Biochemist: How does a small protein cover a site where exposed hydrophobic side chains lie among charges and backbone groups that need polar partners? Our target is a chemotaxis phosphatase CheX-like domain-containing protein from Candidatus Margulisiibacteriota.

Its sequence is: MEESYLGQFDKIHSLISEAAAGVIDQVLQSTTEPVFDQIDFQSEIMVRIDFRSKFAGKFWFIFDKPFCYEIATGFSGMSREELDDDMLLDTVKEICNMMSSSILLKFDSKGNFKATVPEVFTGDQVLDQVFQLPDTAHYFCFKVGDKVFKIILFLTY

The starting 72-residue minibinder is: MSDEDLQEVIKVNRRYPDQPSPVALLIYIAIINGDLEELKELYEDWKGLPEVSEEFKEEMLEALEEIIEENE

The two are predicted to dock like this:
Amino acid sequence: MEESYLGQFDKIHSLISEAAAGVIDQVLQSTTEPVFDQIDFQSEIMVRIDFRSKFAGKFWFIFDKPFCYEIATGFSGMSREELDDDMLLDTVKEICNMMSSSILLKFDSKGNFKATVPEVFTGDQVLDQVFQLPDTAHYFCFKVGDKVFKIILFLTY
Amino acid sequence: MSDEDLQEVIKVNRRYPDQPSPVALLIYIAIINGDLEELKELYEDWKGLPEVSEEFKEEMLEALEEIIEENE
Repeated sequence: MEESYLGQFDKIHSLISEAAAGVIDQVLQSTTEPVFDQIDFQSEIMVRIDFRSKFAGKFWFIFDKPFCYEIATGFSGMSREELDDDMLLDTVKEICNMMSSSILLKFDSKGNFKATVPEVFTGDQVLDQVFQLPDTAHYFCFKVGDKVFKIILFLTY
Repeated sequence: MSDEDLQEVIKVNRRYPDQPSPVALLIYIAIINGDLEELKELYEDWKGLPEVSEEFKEEMLEALEEIIEENE
């Protein structure tokens, strides 16, 4: 395996991590680190955002539910007891909007992308989506303290 | 670098949909943002990619050479 190939993959991972880290820092005042090993966690909430400009693609963001509550309480200032399911999912969708926008600015610094309204999946819907993920999608794993999440990217032609 | 430059690279990728490479994303980013020095580095990296066929490798290098020469 070529040494420069491994370095370029790390570069993509770090570029995406840097963009996502800005949003996490804003919400949780916490650092985000890329993780290159497979991480075991429950894929409980998934958000999909499609984008298009000079090229097109799809993002999937995958979280466990405890981390979604941490994000939602950090973003809203509400306690976990005050959050109902709609508020939780709306907040997670907004955070994913912010992450995707930040990542897309790394792809095109002029910001010439359009993105879809986030679509959220829970429960068995997540499993259905995971089954349909393209074999050629790129997986990026991240750690925030003891929590983890994934960003999956597929480029459409 | 131009939209036409990006489209030529996209066309090469479309001919080899069974050989995805994350390096292709970096090439897109370099072209979109006009980063010629990064594109030259990625050109050299592309030569050594083990996951793509020699045919795909050759076609991409030809496309990148043309873009680089036009922008030096």

Structural biologist: It has to bury hydrophobic surface without stranding those polar groups. All the structures and binding outcomes here are computed predictions, not measurements.

Biochemist: The binder's first mutant is Y28M/E41Q/D45A. What changes?

Structural biologist: Binder Tyr28, in helix 2, rests on target Phe55 and Leu155. In helix 3, Glu41 grazes target Lys11 and Asp45 hydrogen-bonds to target Gln8. Predicted binding is greatly improved, making this the parent sequence. Met28 meets target Phe55 and Tyr157, while Ala45 touches Gln8 without the hydrogen bond. Flexible methionine may fit the aromatic rings better, though no swap is isolated.

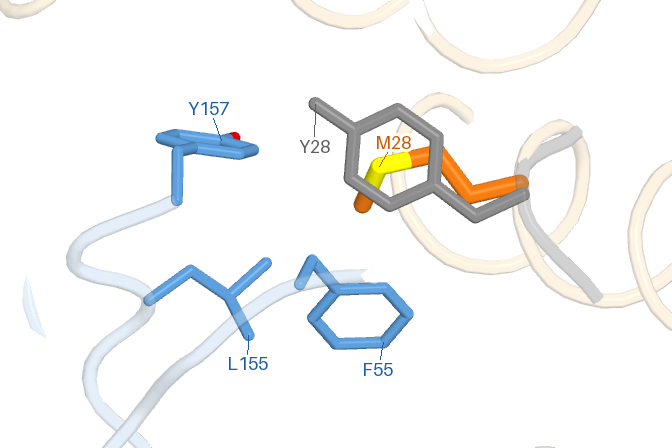
Y28M near target Phe55, Leu155 and Tyr157, with the old side chain gray, the new one orange and target residues blue. The close-ups each come from a single predicted structure, whose polar contacts are dashed; the text counts only contacts that most of the models share.

Biochemist: What about S21V/L42H?

Structural biologist: Binder Ser21, in the loop before helix 2, brushes target His138, and Leu42 in helix 3 brushes target Gln8. The mutant ranks far lower, with no reliable placement. Those faint contacts don't explain it, though branched valine might distort the loop.

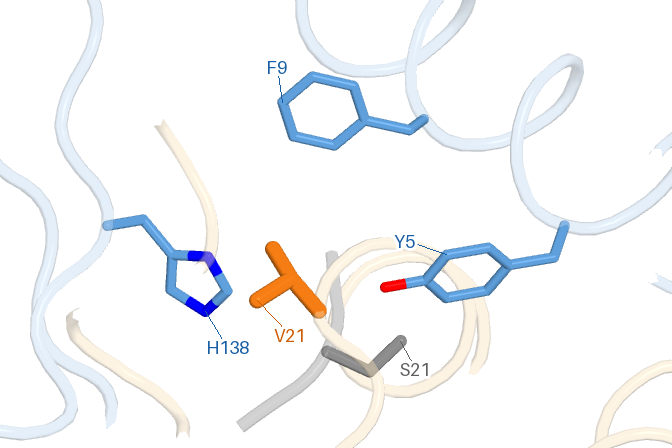
S21V with target Tyr5, Phe9 and His138.

Biochemist: And N13Y/I32D?

Structural biologist: Binder Asn13, in helix 1, lies against target Tyr157; Ile32, in helix 2, against target Lys54, Phe55 and Asp108. The modelled interaction gets much weaker. Tyr13 keeps its partner, while Asp32 forms a salt bridge with Lys54 but leaves Phe55 and sits near Asp108. Repulsion and lost packing plausibly outweigh the bridge.

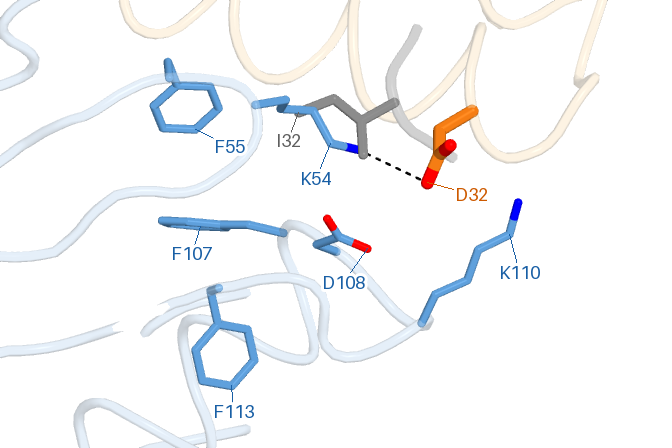
I32D among target Lys54, Phe55 and Asp108.

Biochemist: How does L25W/M28H/N33Y fare?

Structural biologist: Along binder helix 2, Leu25 nestles among target Ile12, Phe55, Phe107 and Leu155, and Met28 meets target Phe55 and Tyr157. Asn33 hydrogen-bonds to target Ser109 and the backbone at Lys106, Phe107 and Ser109. Predicted binding is sharply reduced, and no dependable pose emerges. The rings may crowd this face and disrupt its hydrogen bonds.

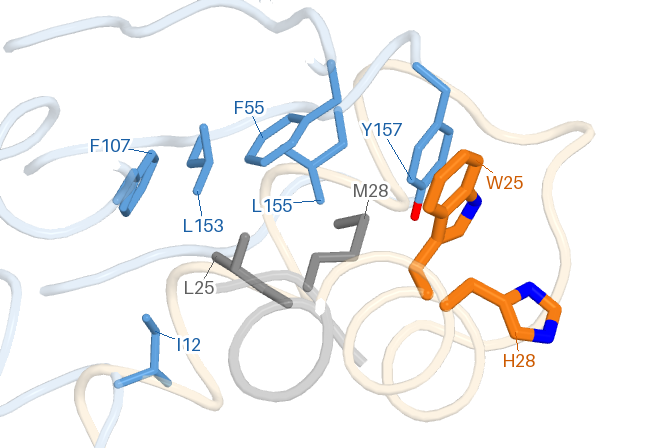
L25W/M28H overlaid on the parent's pose, near target Ile12, Phe55, Phe107 and Tyr157.

Biochemist: What does I10G/P17L/P22A do?

Structural biologist: Binder Ile10, in helix 1, touches target Tyr157. In the loop, Pro17 skims target Thr136 and Pro22 rests on target Ile12 and His138. It ranks far worse, without a trustworthy pose. Adding glycine and removing prolines could loosen the binder as well as cost packing.

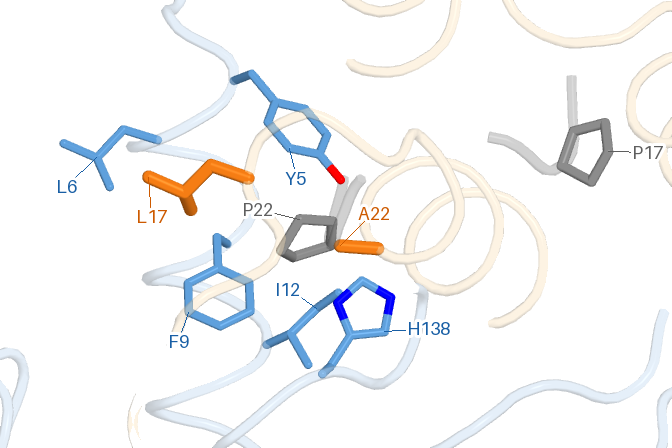
P17L/P22A with target Tyr5, Phe9, Ile12 and His138.

Biochemist: And P22S/M28I?

Structural biologist: Binder Pro22 contacts target Ile12 and His138, and Met28 spans target Phe55 and Tyr157. The pair is expected to reduce affinity greatly, and the binding position becomes uncertain. Serine offers little hydrophobic surface, and isoleucine may lack methionine's reach.

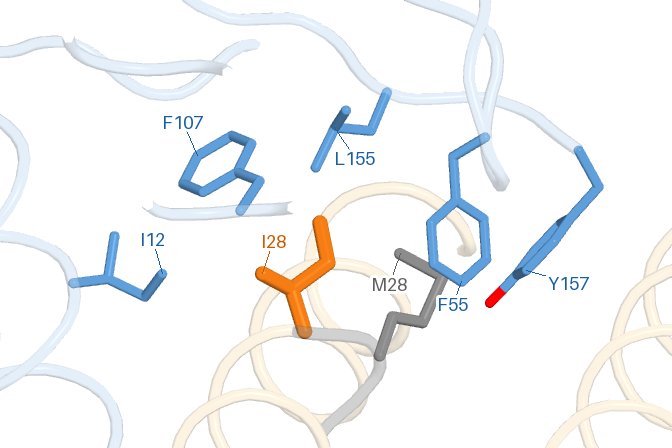
M28I near target Phe55, Leu155 and Tyr157.

Biochemist: What happens with N13Y/I32T?

Structural biologist: Binder Asn13 meets target Tyr157, and Ile32 meets target Lys54, Phe55 and Asp108. This mutant ranks lower. Tyr13 stays on Tyr157, while Thr32 loses Phe55. The setback is milder than with N13Y/I32D, perhaps because threonine brings no negative charge toward Asp108.

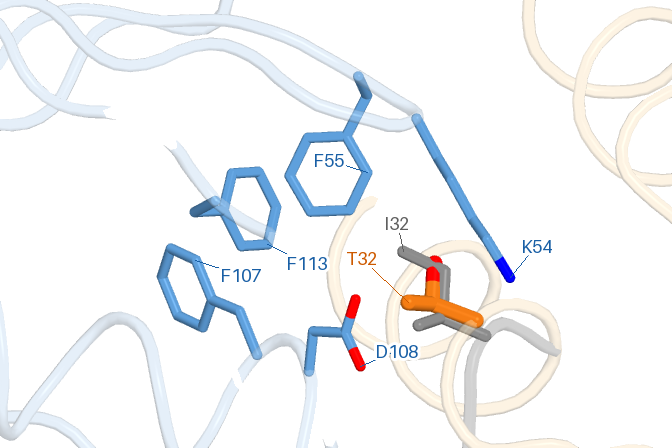
I32T beside target Lys54, Phe55 and Asp108.

Biochemist: How about L26G/Q41N/L42V?

Structural biologist: Binder Leu26, in helix 2, leans on target Lys11 and Ile12; Gln41 and Leu42 graze target Lys11 and Gln8, respectively. Predicted binding is essentially unchanged, so the parent sequence stays. Gly26 and Val42 make only faint contact, and Asn41 nothing steady. Binder Ser21 gains a backbone hydrogen bond with target Thr136, which may compensate.

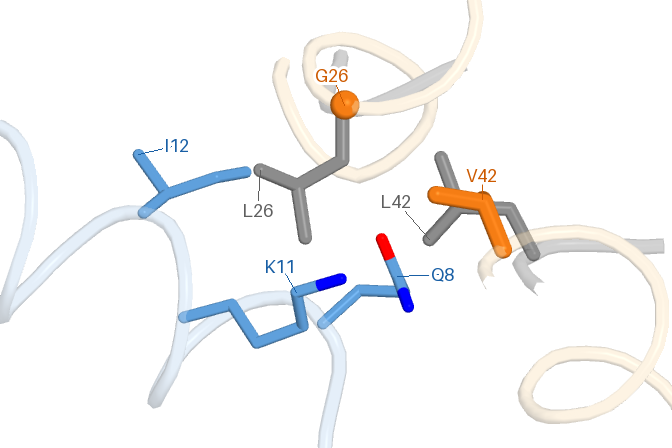
L26G/L42V with target Gln8, Lys11 and Ile12.

Biochemist: And N13Y/M28I/A45D?

Structural biologist: Binder Asn13 and Met28 share target Tyr157, Met28 also touches target Phe55, and Ala45 meets target Gln8. The mutant ranks much worse. Asp45 regains its hydrogen bond and Tyr13 makes one to target His138, but Ile28 misses Tyr157 and binder Leu25 leaves Phe55. The new bonds apparently cannot replace that packing.

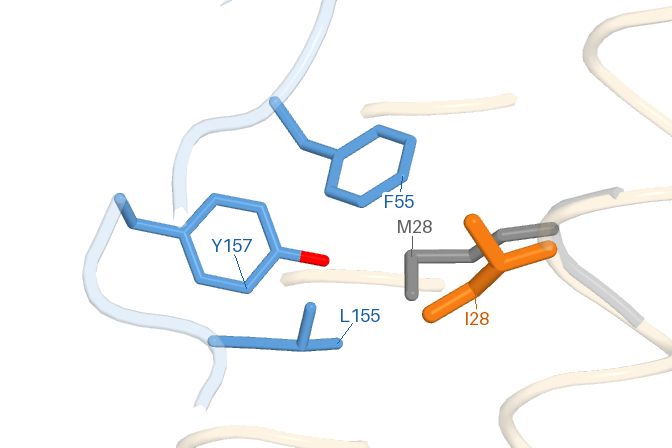
M28I alongside target Phe55, Leu155 and Tyr157.

Biochemist: What does P22I/P50E do?

Structural biologist: Binder Pro22 sits on target Ile12 and His138, while Pro50, in a later loop, skims target Tyr5. These swaps are expected to enhance affinity, and both enter the parent sequence. Ile22 keeps proline's partners and adds target Phe9, Phe140, Leu153 and Leu155. Glu50 has no lasting contact, so filling this hydrophobic pocket is the likelier cause.

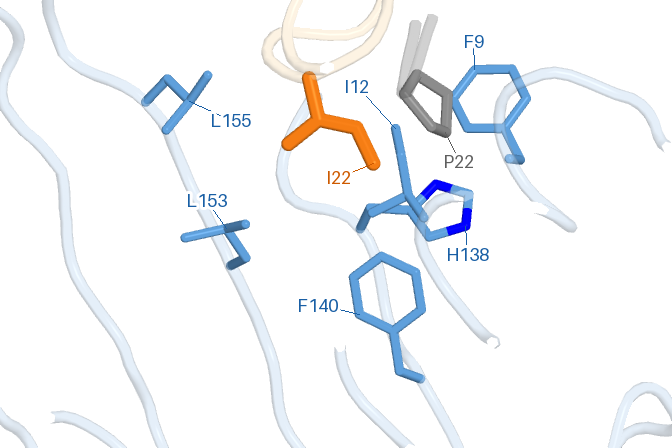
P22I, with the old binder overlaid on the new pose, among target Phe9, Ile12, His138, Phe140, Leu153 and Leu155.

Biochemist: What about S21Q/G48K?

Structural biologist: Binder Ser21 now hydrogen-bonds with target Thr136, Leu155 and Tyr157 and lies against Phe154 and Leu155; Gly48, in helix 3, has no steady partner. The modelled interaction gets far weaker. The binder shifts, and Gln21 loses the bonds to Thr136 and Tyr157, despite gaining one to target His138. Glutamine may be too long here.

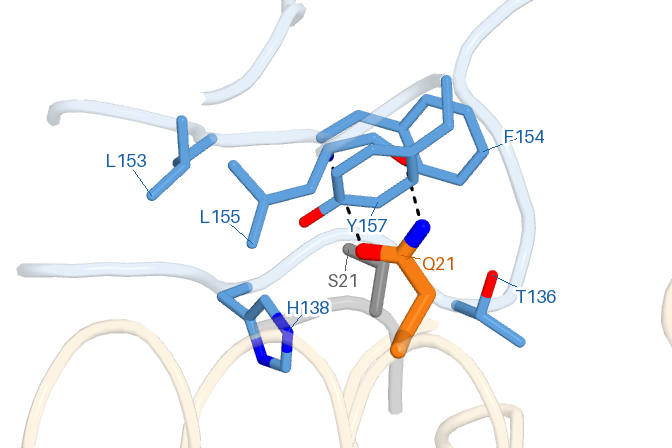
S21Q near target Thr136, His138, Phe154 and Leu155.

Biochemist: And D3F/N13K?

Structural biologist: In binder helix 1, Asp3 forms a salt bridge with target Lys54, and Asn13 now hydrogen-bonds to target Tyr157. It ranks far lower and cannot be placed with confidence. Losing the bridge or adding positive charge could be responsible.

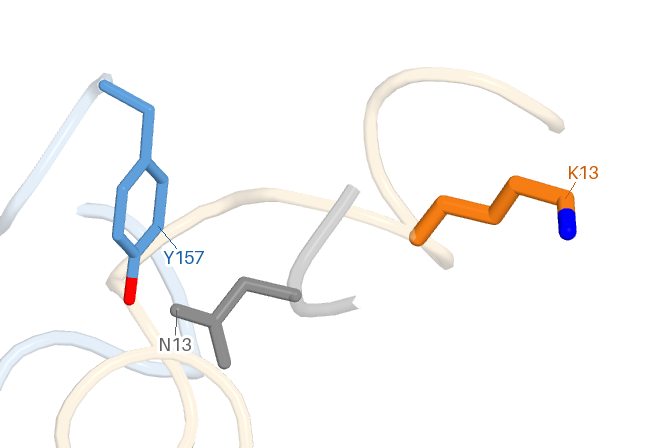
N13K overlaid on the parent's pose, beside target Tyr157.

Biochemist: How does S21D/I22S fare?

Structural biologist: Binder Ser21 bonds with target Thr136, Leu155 and Tyr157, while Ile22 fills the pocket. Predicted binding is greatly reduced. In a shifted pose, Asp21 holds only Thr136, and Ser22 merely grazes target Tyr5. The loop has probably lost its hydrophobic anchor.

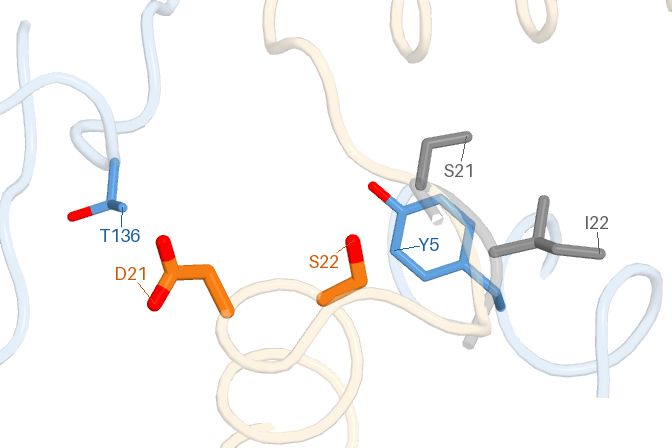
S21D/I22S, with the old binder overlaid on the new pose, near target Tyr5 and Thr136.

Biochemist: What happens with R14Q/L42V?

Structural biologist: Binder Arg14, in helix 1, hydrogen-bonds to the backbone of target Tyr157, and Leu42 brushes target Gln8. The mutant ranks about level, leaving the parent sequence in place. Gln14 and Val42 only skim those partners, suggesting that arginine's bond is dispensable.

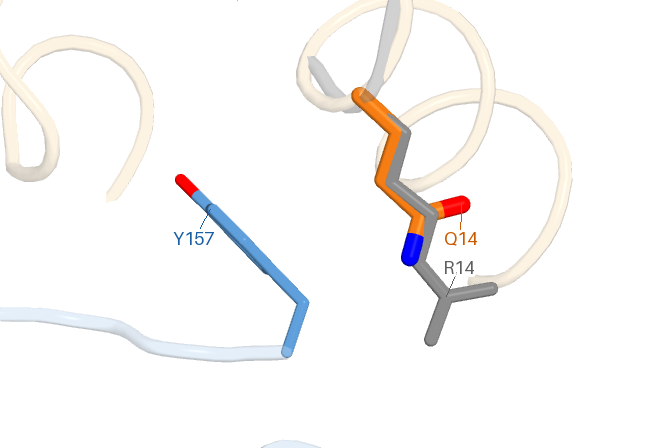
R14Q beside target Tyr157.

Biochemist: And S21Q/N33H?

Structural biologist: Binder Ser21 bonds with target Thr136, Leu155 and Tyr157, and Asn33 with target Phe107 and Ser109. The modelled interaction weakens markedly. The binder moves, Gln21 keeps only the Leu155 bond, and His33 rests on target Lys11 instead. Disturbing both sets of hydrogen bonds is the likely cost.

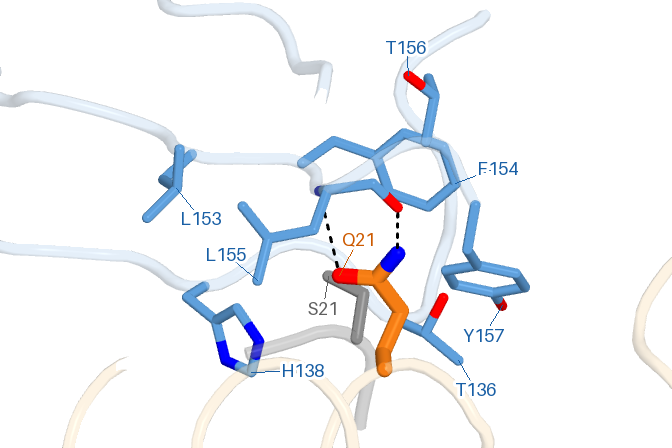
S21Q with target Thr136, Phe154, Leu155 and Tyr157.

Biochemist: What about N13Y/P17Y?

Structural biologist: Binder Asn13 hydrogen-bonds to target Tyr157, and Pro17 scarcely reaches target Thr136. This ranks far worse. Tyr13 keeps the contact without the bond, and Tyr17 stays peripheral. The contacts don't explain so large a drop.

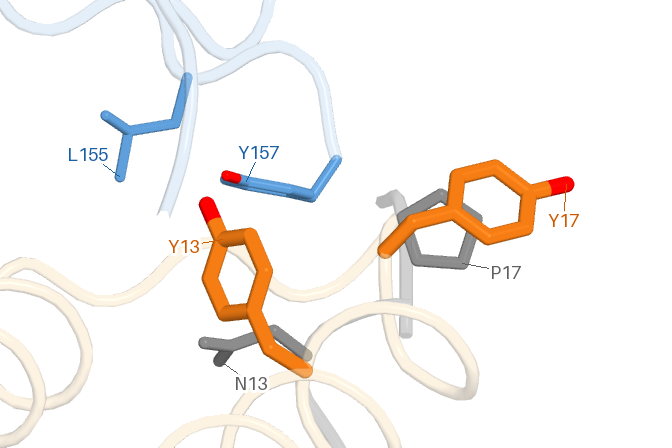
N13Y/P17Y near target Leu155 and Tyr157.

Biochemist: And I32W/A45T?

Structural biologist: Binder Ile32 lies against target Lys54, Phe55 and Asp108; Ala45 now just grazes target Gln8. The swaps are expected to reduce affinity substantially. Thr45 settles against Gln8, while Trp32 bonds to Asp108 and reaches target Lys110 but leaves Phe55. Binder Asn33 loses its bonds to the target backbone, suggesting that the bulky ring displaces it.

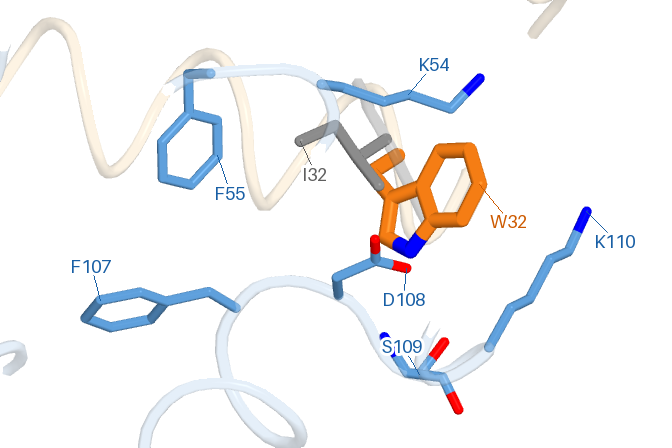
I32W among target Lys54, Phe55, Asp108 and Lys110.

Biochemist: How does N13Y/I22Y do?

Structural biologist: Binder Asn13 bonds to target Tyr157, and Ile22 occupies the pocket. It ranks much lower. Tyr13 loses that bond; Tyr22 hydrogen-bonds to target His138 but misses Phe140, Leu153 and Leu155. Its ring may fit poorly, although N13Y could share the blame.

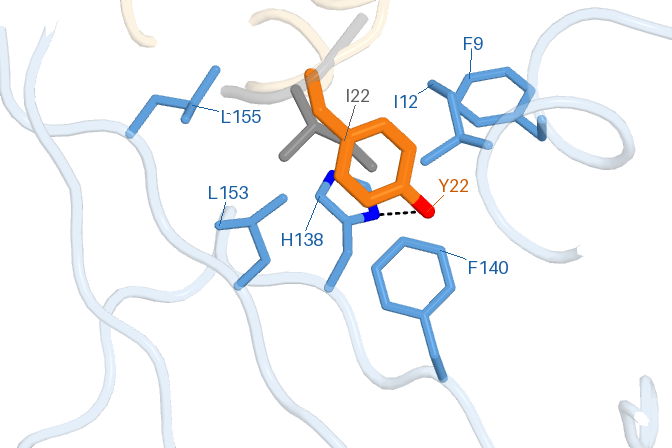
I22Y with target Phe9, Ile12, His138 and Phe140.

Biochemist: What about N13L/R14K?

Structural biologist: Binder Asn13 and Arg14 both hydrogen-bond to target Tyr157. Predicted binding is about the same, and the parent sequence stays. Leu13 and Lys14 simply rest against Tyr157, so packing seems sufficient here.

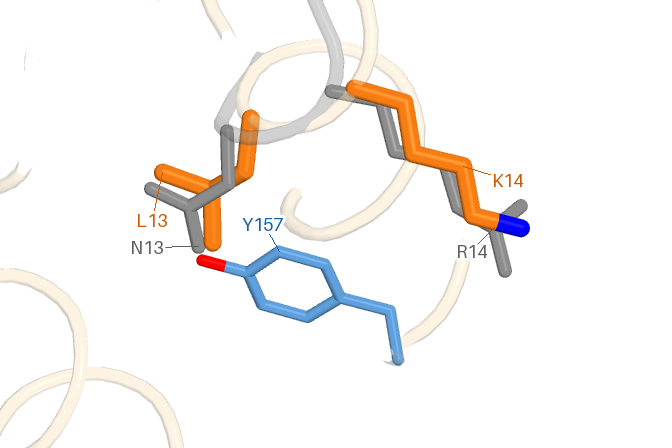
N13L/R14K beside target Tyr157.

Biochemist: Which design ranks highest overall?

Structural biologist: The one carrying P22I/Y28M/E41Q/D45A/P50E, which ranks far above the start and has a confidently predicted interface.

Its sequence is: MSDEDLQEVIKVNRRYPDQPSIVALLIMIAIINGDLEELKQLYEAWKGLEEVSEEFKEEMLEALEEIIEENE

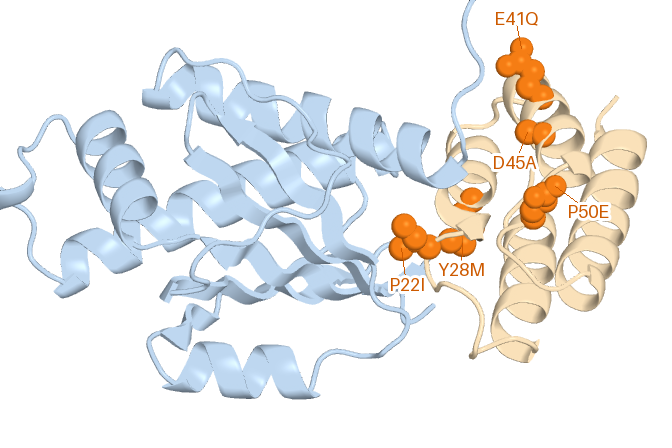
The final complex, with the target pale blue, the binder pale orange and side chains that differ from the start as orange spheres.

Biochemist: So what does this target want from a binder?

Structural biologist: The predictions favor nonaromatic hydrophobic side chains at the center: binder Ile22 in the pocket around target Phe9, Phe140 and Leu153, with binder Leu25, Met28 and Ile32 around target Phe55. On either side they favor compact polar residues, binder Ser21 and Asn33, that hydrogen-bond to the target backbone. Binder positions 14, 26, 41 and 42 look more tolerant.

Because the swaps come in groups, individual preferences remain inferences. Still, the predictions argue against larger residues at binder positions 21 and 33, small or aromatic ones at 22, rings at 25 and 28, and isoleucine at 28. They also disfavor polar or oversized residues at 32, especially a negative charge beside target Asp108, and tyrosine or lysine at 13, where asparagine or leucine appears to serve.